# Fitting a nanobody to an ANTAR domain-containing protein

This site mixes oily side chains with acids, bases and exposed backbone, spread over helices and loops. A binder has to cover that uneven surface while repaying the cost of stripping water from its polar groups. The target is an ANTAR domain-containing protein from Actinomycetota, possibly a single domain of it, and the binder is a nanobody. Nothing here has been made or tested; structures and outcomes alike are computed.

Target sequence: MENREIELGTVEEASVAVARLLAVTHATYERRAQLEHALQSRIAIEQAKGVVAERYGLDLDDAFQLIRRAARTNRMKLHDLVGAIKPGEPSPPELVAVVSDGESV

Starting nanobody: EVQLLESGGGEVQPGGSLRLSCAASGFTYDNYTDSWYRQAPGKQREWVSHIKTDGTINYAESVKGRFTISRDNAKNTLYLQMSSLRAEDTAVYYCARAPTISGIVRFVWGQGTLVTVKP

Modelled complex:
Amino acid sequence: MENREIELGTVEEASVAVARLLAVTHATYERRAQLEHALQSRIAIEQAKGVVAERYGLDLDDAFQLIRRAARTNRMKLHDLVGAIKPGEPSPPELVAVVSDGESV
Amino acid sequence: EVQLLESGGGEVQPGGSLRLSCAASGFTYDNYTDSWYRQAPGKQREWVSHIKTDGTINYAESVKGRFTISRDNAKNTLYLQMSSLRAEDTAVYYCARAPTISGIVRFVWGQGTLVTVKP
Repeated sequence: MENREIELGTVEEASVAVARLLAVTHATYERRAQLEHALQSRIAIEQAKGVVAERYGLDLDDAFQLIRRAARTNRMKLHDLVGAIKPGEPSPPELVAVVSDGESV
Repeated sequence: EVQLLESGGGEVQPGGSLRLSCAASGFTYDNYTDSWYRQAPGKQREWVSHIKTDGTINYAESVKGRFTISRDNAKNTLYLQMSSLRAEDTAVYYCARAPTISGIVRFVWGQGTLVTVKP
């Protein structure tokens, strides 16, 4: 009686443990995928900041603000504009427009 | 309103010198960067040099050692002394003031002055 109760209880405990492990494993893989996406996005942004900073004589924070302003003004996703900013290639028209379009009264 | 008026452009022989001036007038911010840019025909406007309010000065590699930026705060005037000029320096030169407002860079541009280096 005790061996069957222990064996039955052990199977139920094992089933719960497997279910918890699968849930944790699934959440861990989803979390990893989210973190990898964030890292890739961050790397692209930092590269674009460096290109803009060197190209326009800005420090990195000002370069980022300029990129964000260009994206906002042209109703673009930041990621799409960032992807168009590449070393050795001309600035995207959206960025050129913001640099050339100074503050007017 | 801030206004920027460039002067001193002209024609010069290779190896020659020119001094550009940029007179600023109107409201000034406490923190700003004064800059020179240039735009050759068919090319994008490119940065040449800047001077910040704290006196920090930087140059593009293509002009380093040949151009000198300076500012006379009493006259509110920015200068660019250009020497050892080359054909590739031919461009319209613009001064710009970029006052920082809440961390947002906004450019105020002059109308430009033409520098032509005859081959």

Numbering runs sequentially along each chain, not by an antibody scheme. At the start, framework residues Y37 and W47 lie against target Y56, Q44 meets target P90 and S91, and W109 rests on target V99. In CDR2, the second binding loop, H50 hydrogen-bonds to the backbone of target G57, and K52 forms a salt bridge with target D59. CDR3 presents V105, R106 and F107.

Each variant is built from and compared with the working design, the best so far.

## CDR3 and the edge of CDR2

Q: For binding to the target, is the CDR3 mutation F107I an upgrade or a downgrade?

A: A predicted downgrade. Binder F107 packs against target V99 and shares a backbone hydrogen bond with target E103. With isoleucine, no reliable pose emerges. The side chain is still oily, so the loss of the broad, flat ring may be the problem.

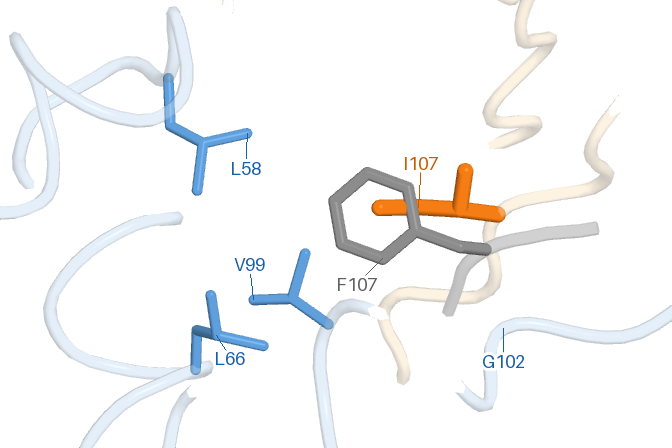
F107I beside target L58, L66, V99 and G102, with the old side chain gray, the new one orange and target residues blue. These views use one predicted model apiece and draw its polar contacts as dashes; the description keeps to bonds found in a majority of the models.

Q: Is N58K, in CDR2, harmful or helpful to the complex?

A: Neither; it is predicted to be roughly neutral and is not kept. Binder N58 has no steady partner, and lysine only grazes target E54, too little, apparently, to profit from the opposite charge. Binder F107 loses its backbone bond to target E103 without evident cost.

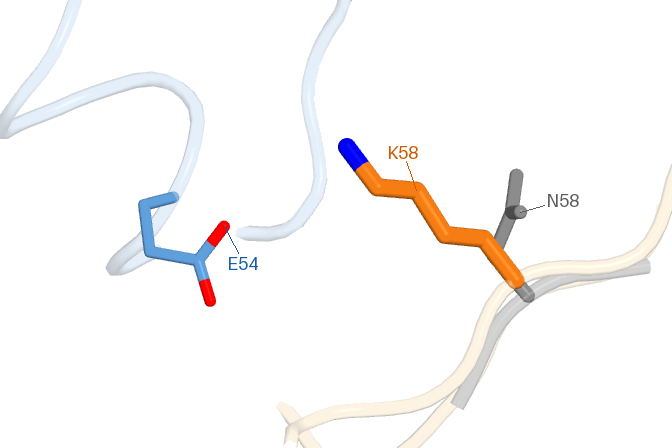
N58K beside target E54.

Q: Is the CDR3 variant R106K a stronger or weaker binder than the working design?

A: About on par in the prediction, so arginine stays. Binder R106 sits close to target R69, positive against positive. Lysine keeps that charge and hardly reaches R69, offering no clear new attraction.

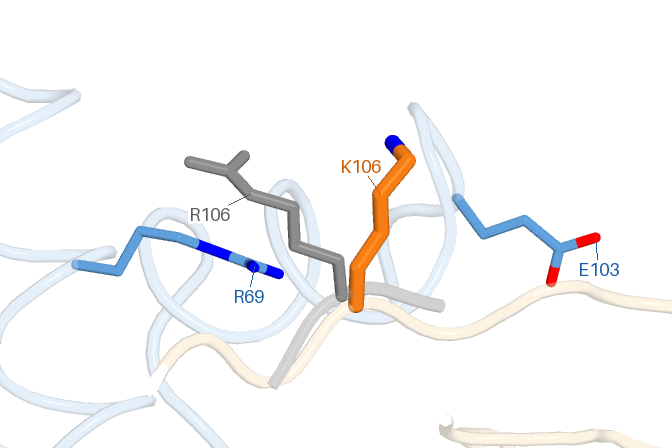
R106K beside target R69 and E103.

Q: How does the F107T variant bind compared with the working design?

A: It is predicted to bind more weakly. Small, polar threonine seems a poor substitute for the ring that covers target V99, and the variant cannot be placed with confidence.

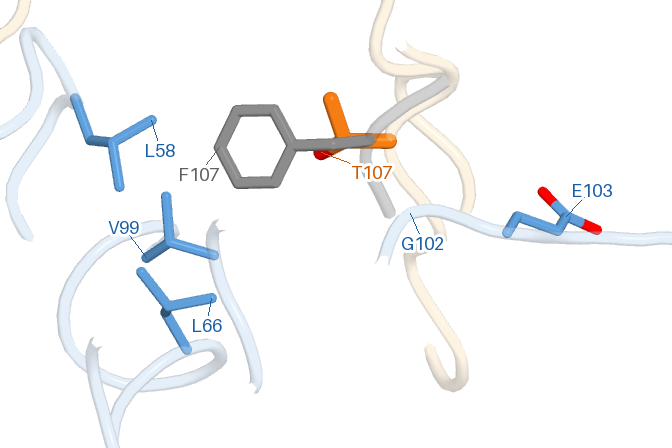
F107T laid onto the earlier design's pose, with target L58, L66, V99, G102 and E103.

Q: Does G103L, in CDR3, affect binding?

A: It does not appear to in the model, and glycine stays. Both residues merely brush target Q65. Elsewhere, binder V105 gains packing on target L66, while binder F107 loses its backbone bond to target E103.

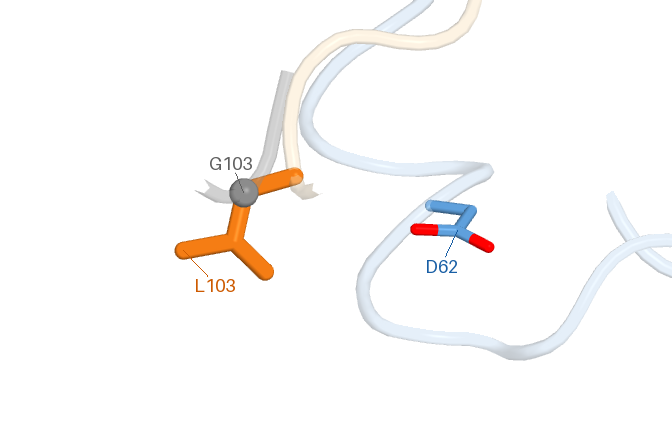
G103L beside target D62.

Q: What is the impact of N58K+R106F on the bound state?

A: Its computed stability is about the same, and neither mutation is kept. Binder K58 again skims target E54. Phenylalanine at 106 removes the like charge near target R69 and packs on target S104, but these apparent advantages bring the pair no net gain.

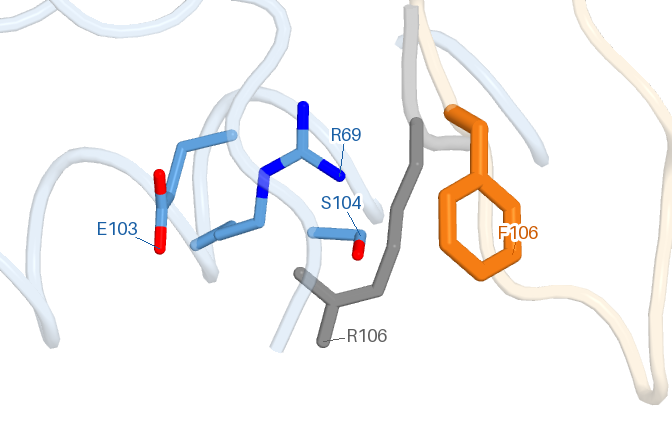
R106F beside target R69, E103 and S104.

Q: Is F107V an upgrade or a downgrade?

A: A downgrade, by prediction, with no dependable pose. Valine branches near the backbone and is shorter still than isoleucine, so it probably cannot reproduce the ring's packing on target V99.

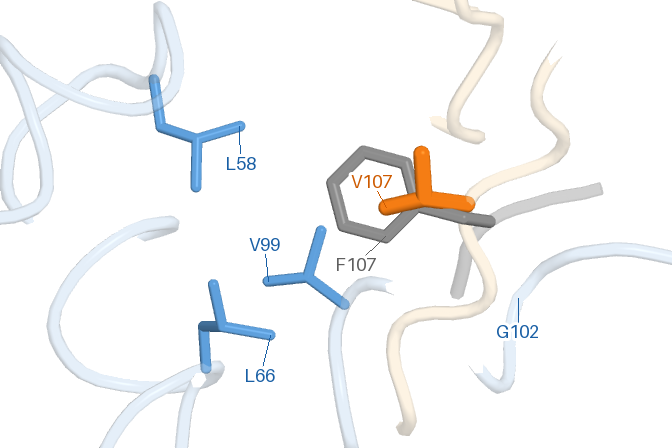
F107V beside target L58, L66, V99 and G102.

Q: Is V105K+F107L harmful or helpful to the complex?

A: It is predicted to be harmful. Binder V105 normally packs on target D62 and bonds through its backbone to target R69, while F107 covers target V99. The variant has no trustworthy pose, and the blame cannot be divided between the added charge and the missing ring.

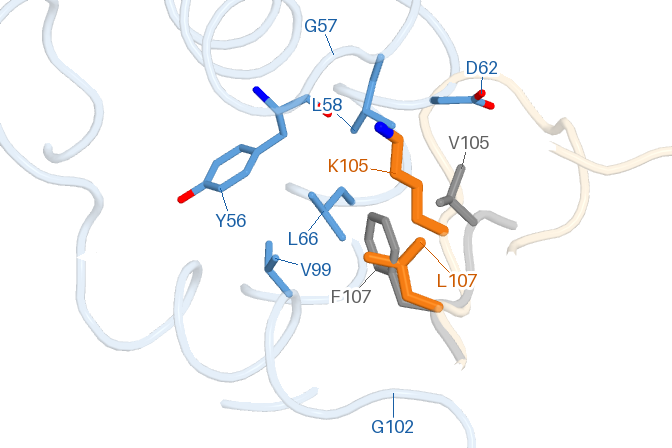
V105K+F107L laid onto the earlier design's pose, with target Y56, G57, L58, D62, L66, V99 and G102.

Q: Is the F107M variant a stronger or weaker binder?

A: Weaker, as modelled, and its placement is uncertain. Methionine is long, flexible and nonpolar, which suggests that the surface around target V99 prefers a ring's shape as well as its oiliness.

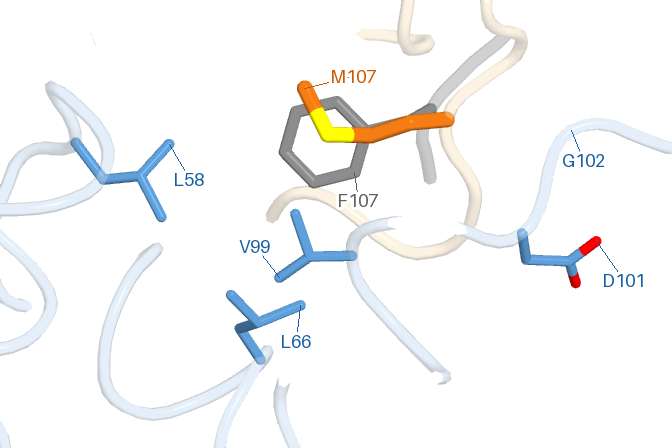
F107M beside target L58, L66, V99, D101 and G102.

Q: How does R106D compare with the working design?

A: It is expected to bind more weakly. Reversing the charge could in principle turn repulsion from target R69 into attraction, but no reliable pose results. Nearby target E103 might repel an acid, though there are no contacts to confirm this.

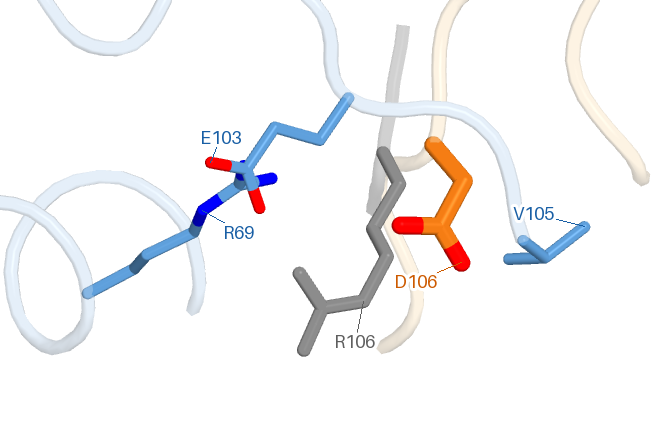
R106D beside target R69, E103 and V105.

Q: Does G103F change how the nanobody binds?

A: Predicted binding barely moves. Even a large ring only grazes target Q65, as glycine does, suggesting that this side chain points away from the interface. The working design is still the starting sequence.

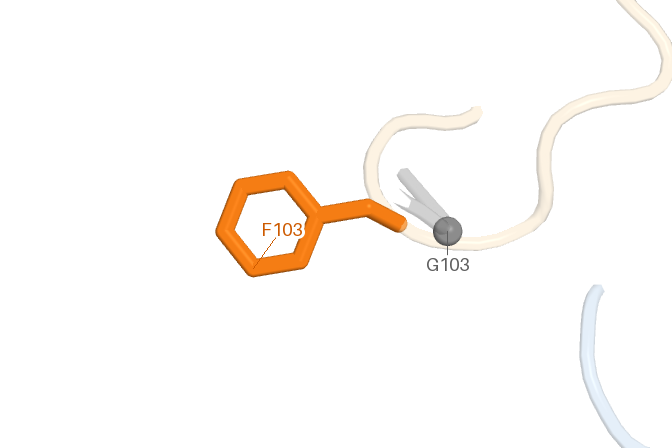
G103F, with no target residue close enough to be drawn.

## CDR3 along the target helix from D62 to R69

Q: What does I104V+V105F, in CDR3, do to the bound state?

A: It is predicted to stabilise it, and both mutations enter the working design. Binder I104 has no steady contact, whereas V104 packs on the target's V105. At binder position 105, phenylalanine keeps the contact with target D62 and the backbone bond to target R69, and also reaches target L58 and L66. Covering those leucines plausibly helps, but neither mutation is tried alone.

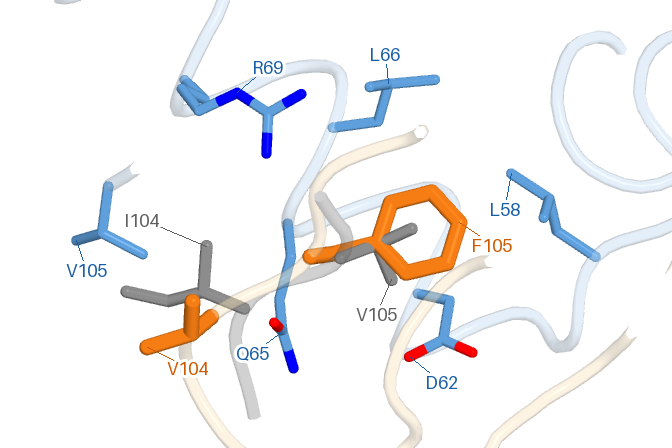
I104V+V105F beside target L58, D62, Q65, L66, R69 and V105.

Q: Is R106H an upgrade or a downgrade?

A: A computed downgrade. Mostly uncharged histidine should ease repulsion from target R69, yet it makes only glancing contact with target G102 and S104. Removing the like charge is apparently not enough.

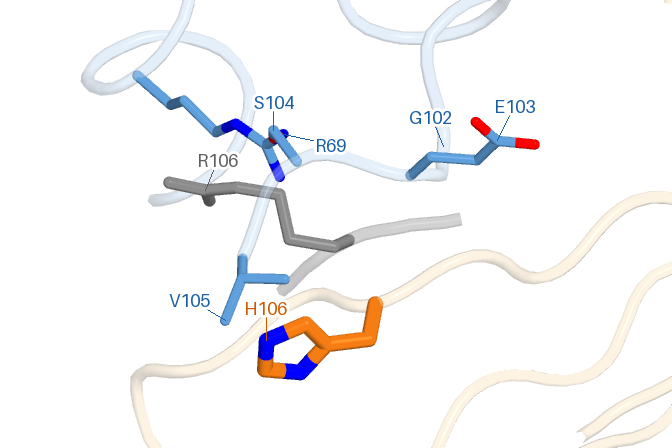
R106H beside target R69, G102, E103, S104 and V105.

Q: Is F105N harmful or helpful?

A: Very harmful, according to the prediction. The ring's packing on target L58, D62 and L66 gives way to an unresolved pose. A small polar amide is ill suited to covering leucines, which supports a role for nonpolar bulk here.

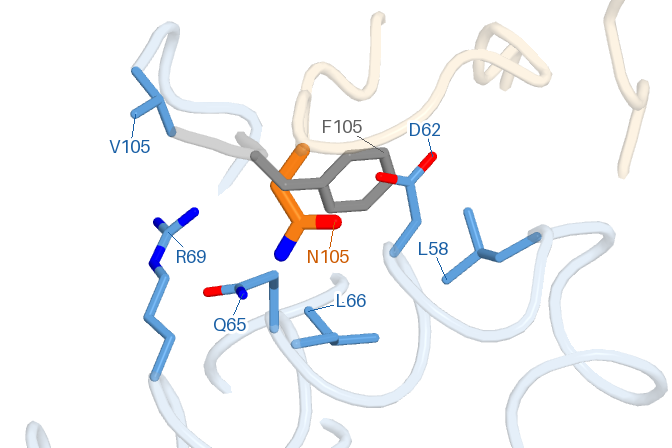
F105N beside target L58, D62, Q65, L66, R69 and V105.

Q: Does G103R make a stronger or weaker binder?

A: Neither; predicted binding is about level, and glycine stays. Arginine scarcely meets target Q65, just like glycine, leucine and phenylalanine. This position seems to tolerate both size and positive charge without rewarding either.

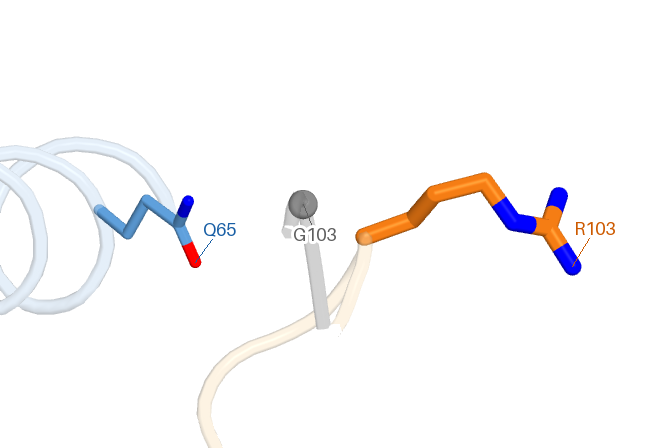
G103R beside target Q65.

Q: How does A98L, near the base of CDR3, compare with the working design?

A: It is predicted to bind more tightly and is carried forward. Alanine has no steady contact, and leucine only lightly touches target L58 and D62, but binder F107 now packs on target L58 too. The benefit may be indirect, with leucine filling space and supporting the ring.

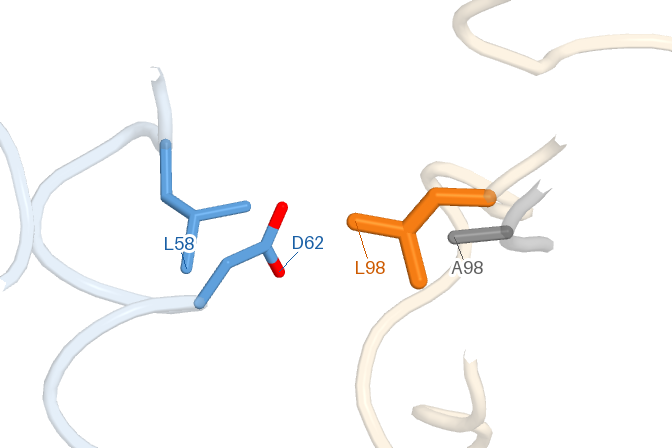
A98L beside target L58 and D62.

Q: Does F105E affect binding?

A: It seems to: modelled binding weakens. In the working design, F105 packs on target L58, D62, Q65 and L66. Glutamate shows only a hydrogen bond from its backbone to target R69. Lost packing is the likely cost, as with asparagine, and an acid near target D62 may add to it.

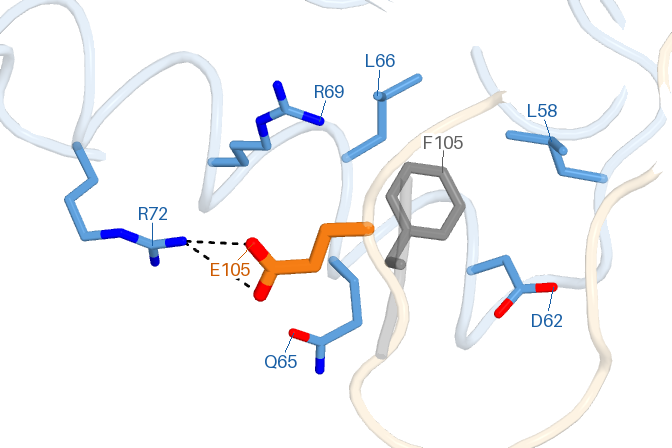
F105E beside target L58, D62, Q65, L66, R69 and R72.

## CDR3 and the target's C-terminal stretch

Q: How does F107Y affect the bound state?

A: It is predicted to destabilise it greatly. Phenylalanine packs on target L58 and V99, whereas tyrosine only skims those residues and target Y56. The sole addition is a hydroxyl, which may lack room or a hydrogen-bond partner in this nonpolar spot.

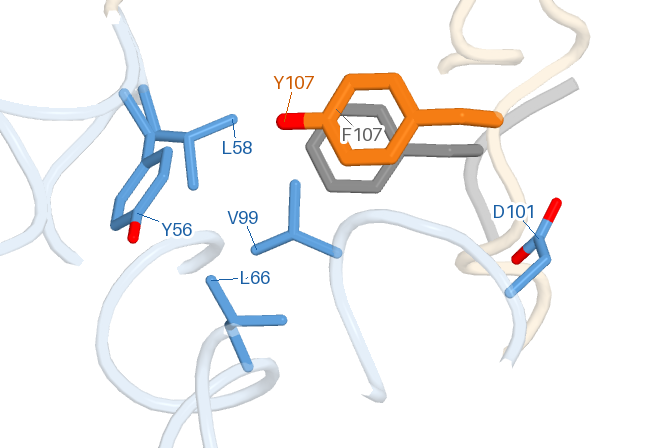
F107Y beside target Y56, L58, L66, V99 and D101.

Q: Is R106Y an upgrade or a downgrade?

A: A predicted upgrade, and it is kept. Arginine here packs on target R69 and E103, with its charge close to that of R69. Tyrosine lies against target E103 and V105 instead. Binder W47 gains a backbone-to-backbone bond with target R55, and the backbones of binder G103 and F105 bond to target Q65, although F107 loses its packing on target L58.

Relief of repulsion together with new packing may explain the gain, since histidine offers little packing. Phenylalanine brings no gain in its variant, but that comes with N58K in an earlier design, so the hydroxyl's role is unsettled.

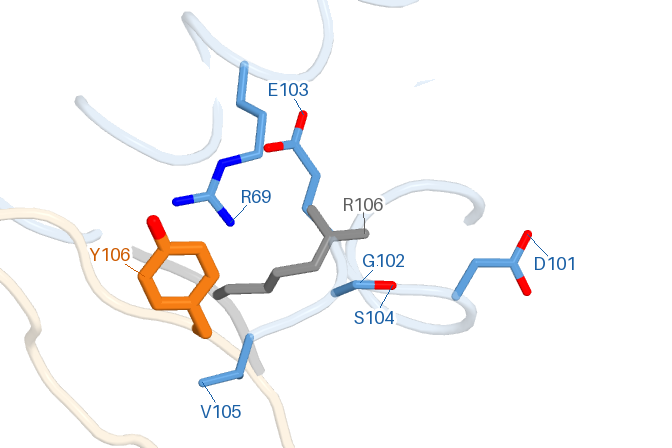
R106Y beside target R69, D101, G102, E103, S104 and V105.

## The whole interface

The best design carries A98L+I104V+V105F+R106Y. It is predicted to bind far better than the starting nanobody, with moderate confidence in the modelled interface.

Final sequence: EVQLLESGGGEVQPGGSLRLSCAASGFTYDNYTDSWYRQAPGKQREWVSHIKTDGTINYAESVKGRFTISRDNAKNTLYLQMSSLRAEDTAVYYCARLPTISGVFYFVWGQGTLVTVKP

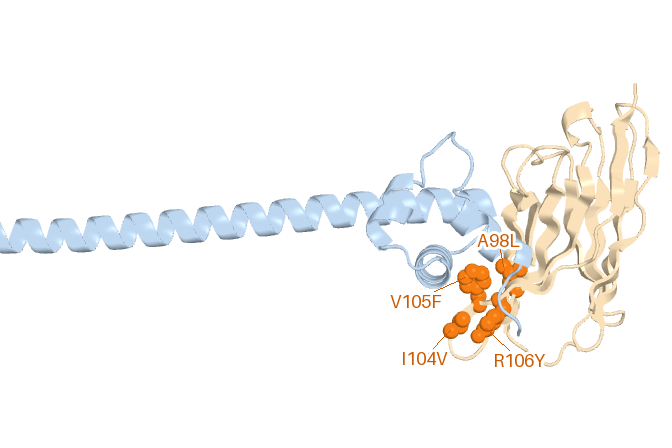
The final complex, with the target pale blue, the binder pale orange and side chains that differ from the start as orange spheres.

The predictions favor two phenylalanines in CDR3 over the target's nonpolar patch: binder F105 on target L58, D62, Q65 and L66, and binder F107 on target L66 and V99. Around them, they favor leucine at binder 98 and tyrosine at 106, the latter against target E103 and V105. Binder V104 ends up on target Q65, though its separate worth is unknown.

Binder Y37, W47 and H50 hydrogen-bond to the target backbone from R55 to G57, Q44 and W109 do so at target S91 and V99, and Y29 rests on target V105. These positions are never varied, so their preferences remain open.

The changes to avoid, by prediction, are nonaromatic side chains or tyrosine at binder 107, polar or acidic ones at 105, and aspartate or histidine at 106. The mutations tried at binder 58 and 103 make little computed difference. Overall, the predictions favor closely fitted nonpolar packing, bordered by backbone hydrogen bonds, over added charge.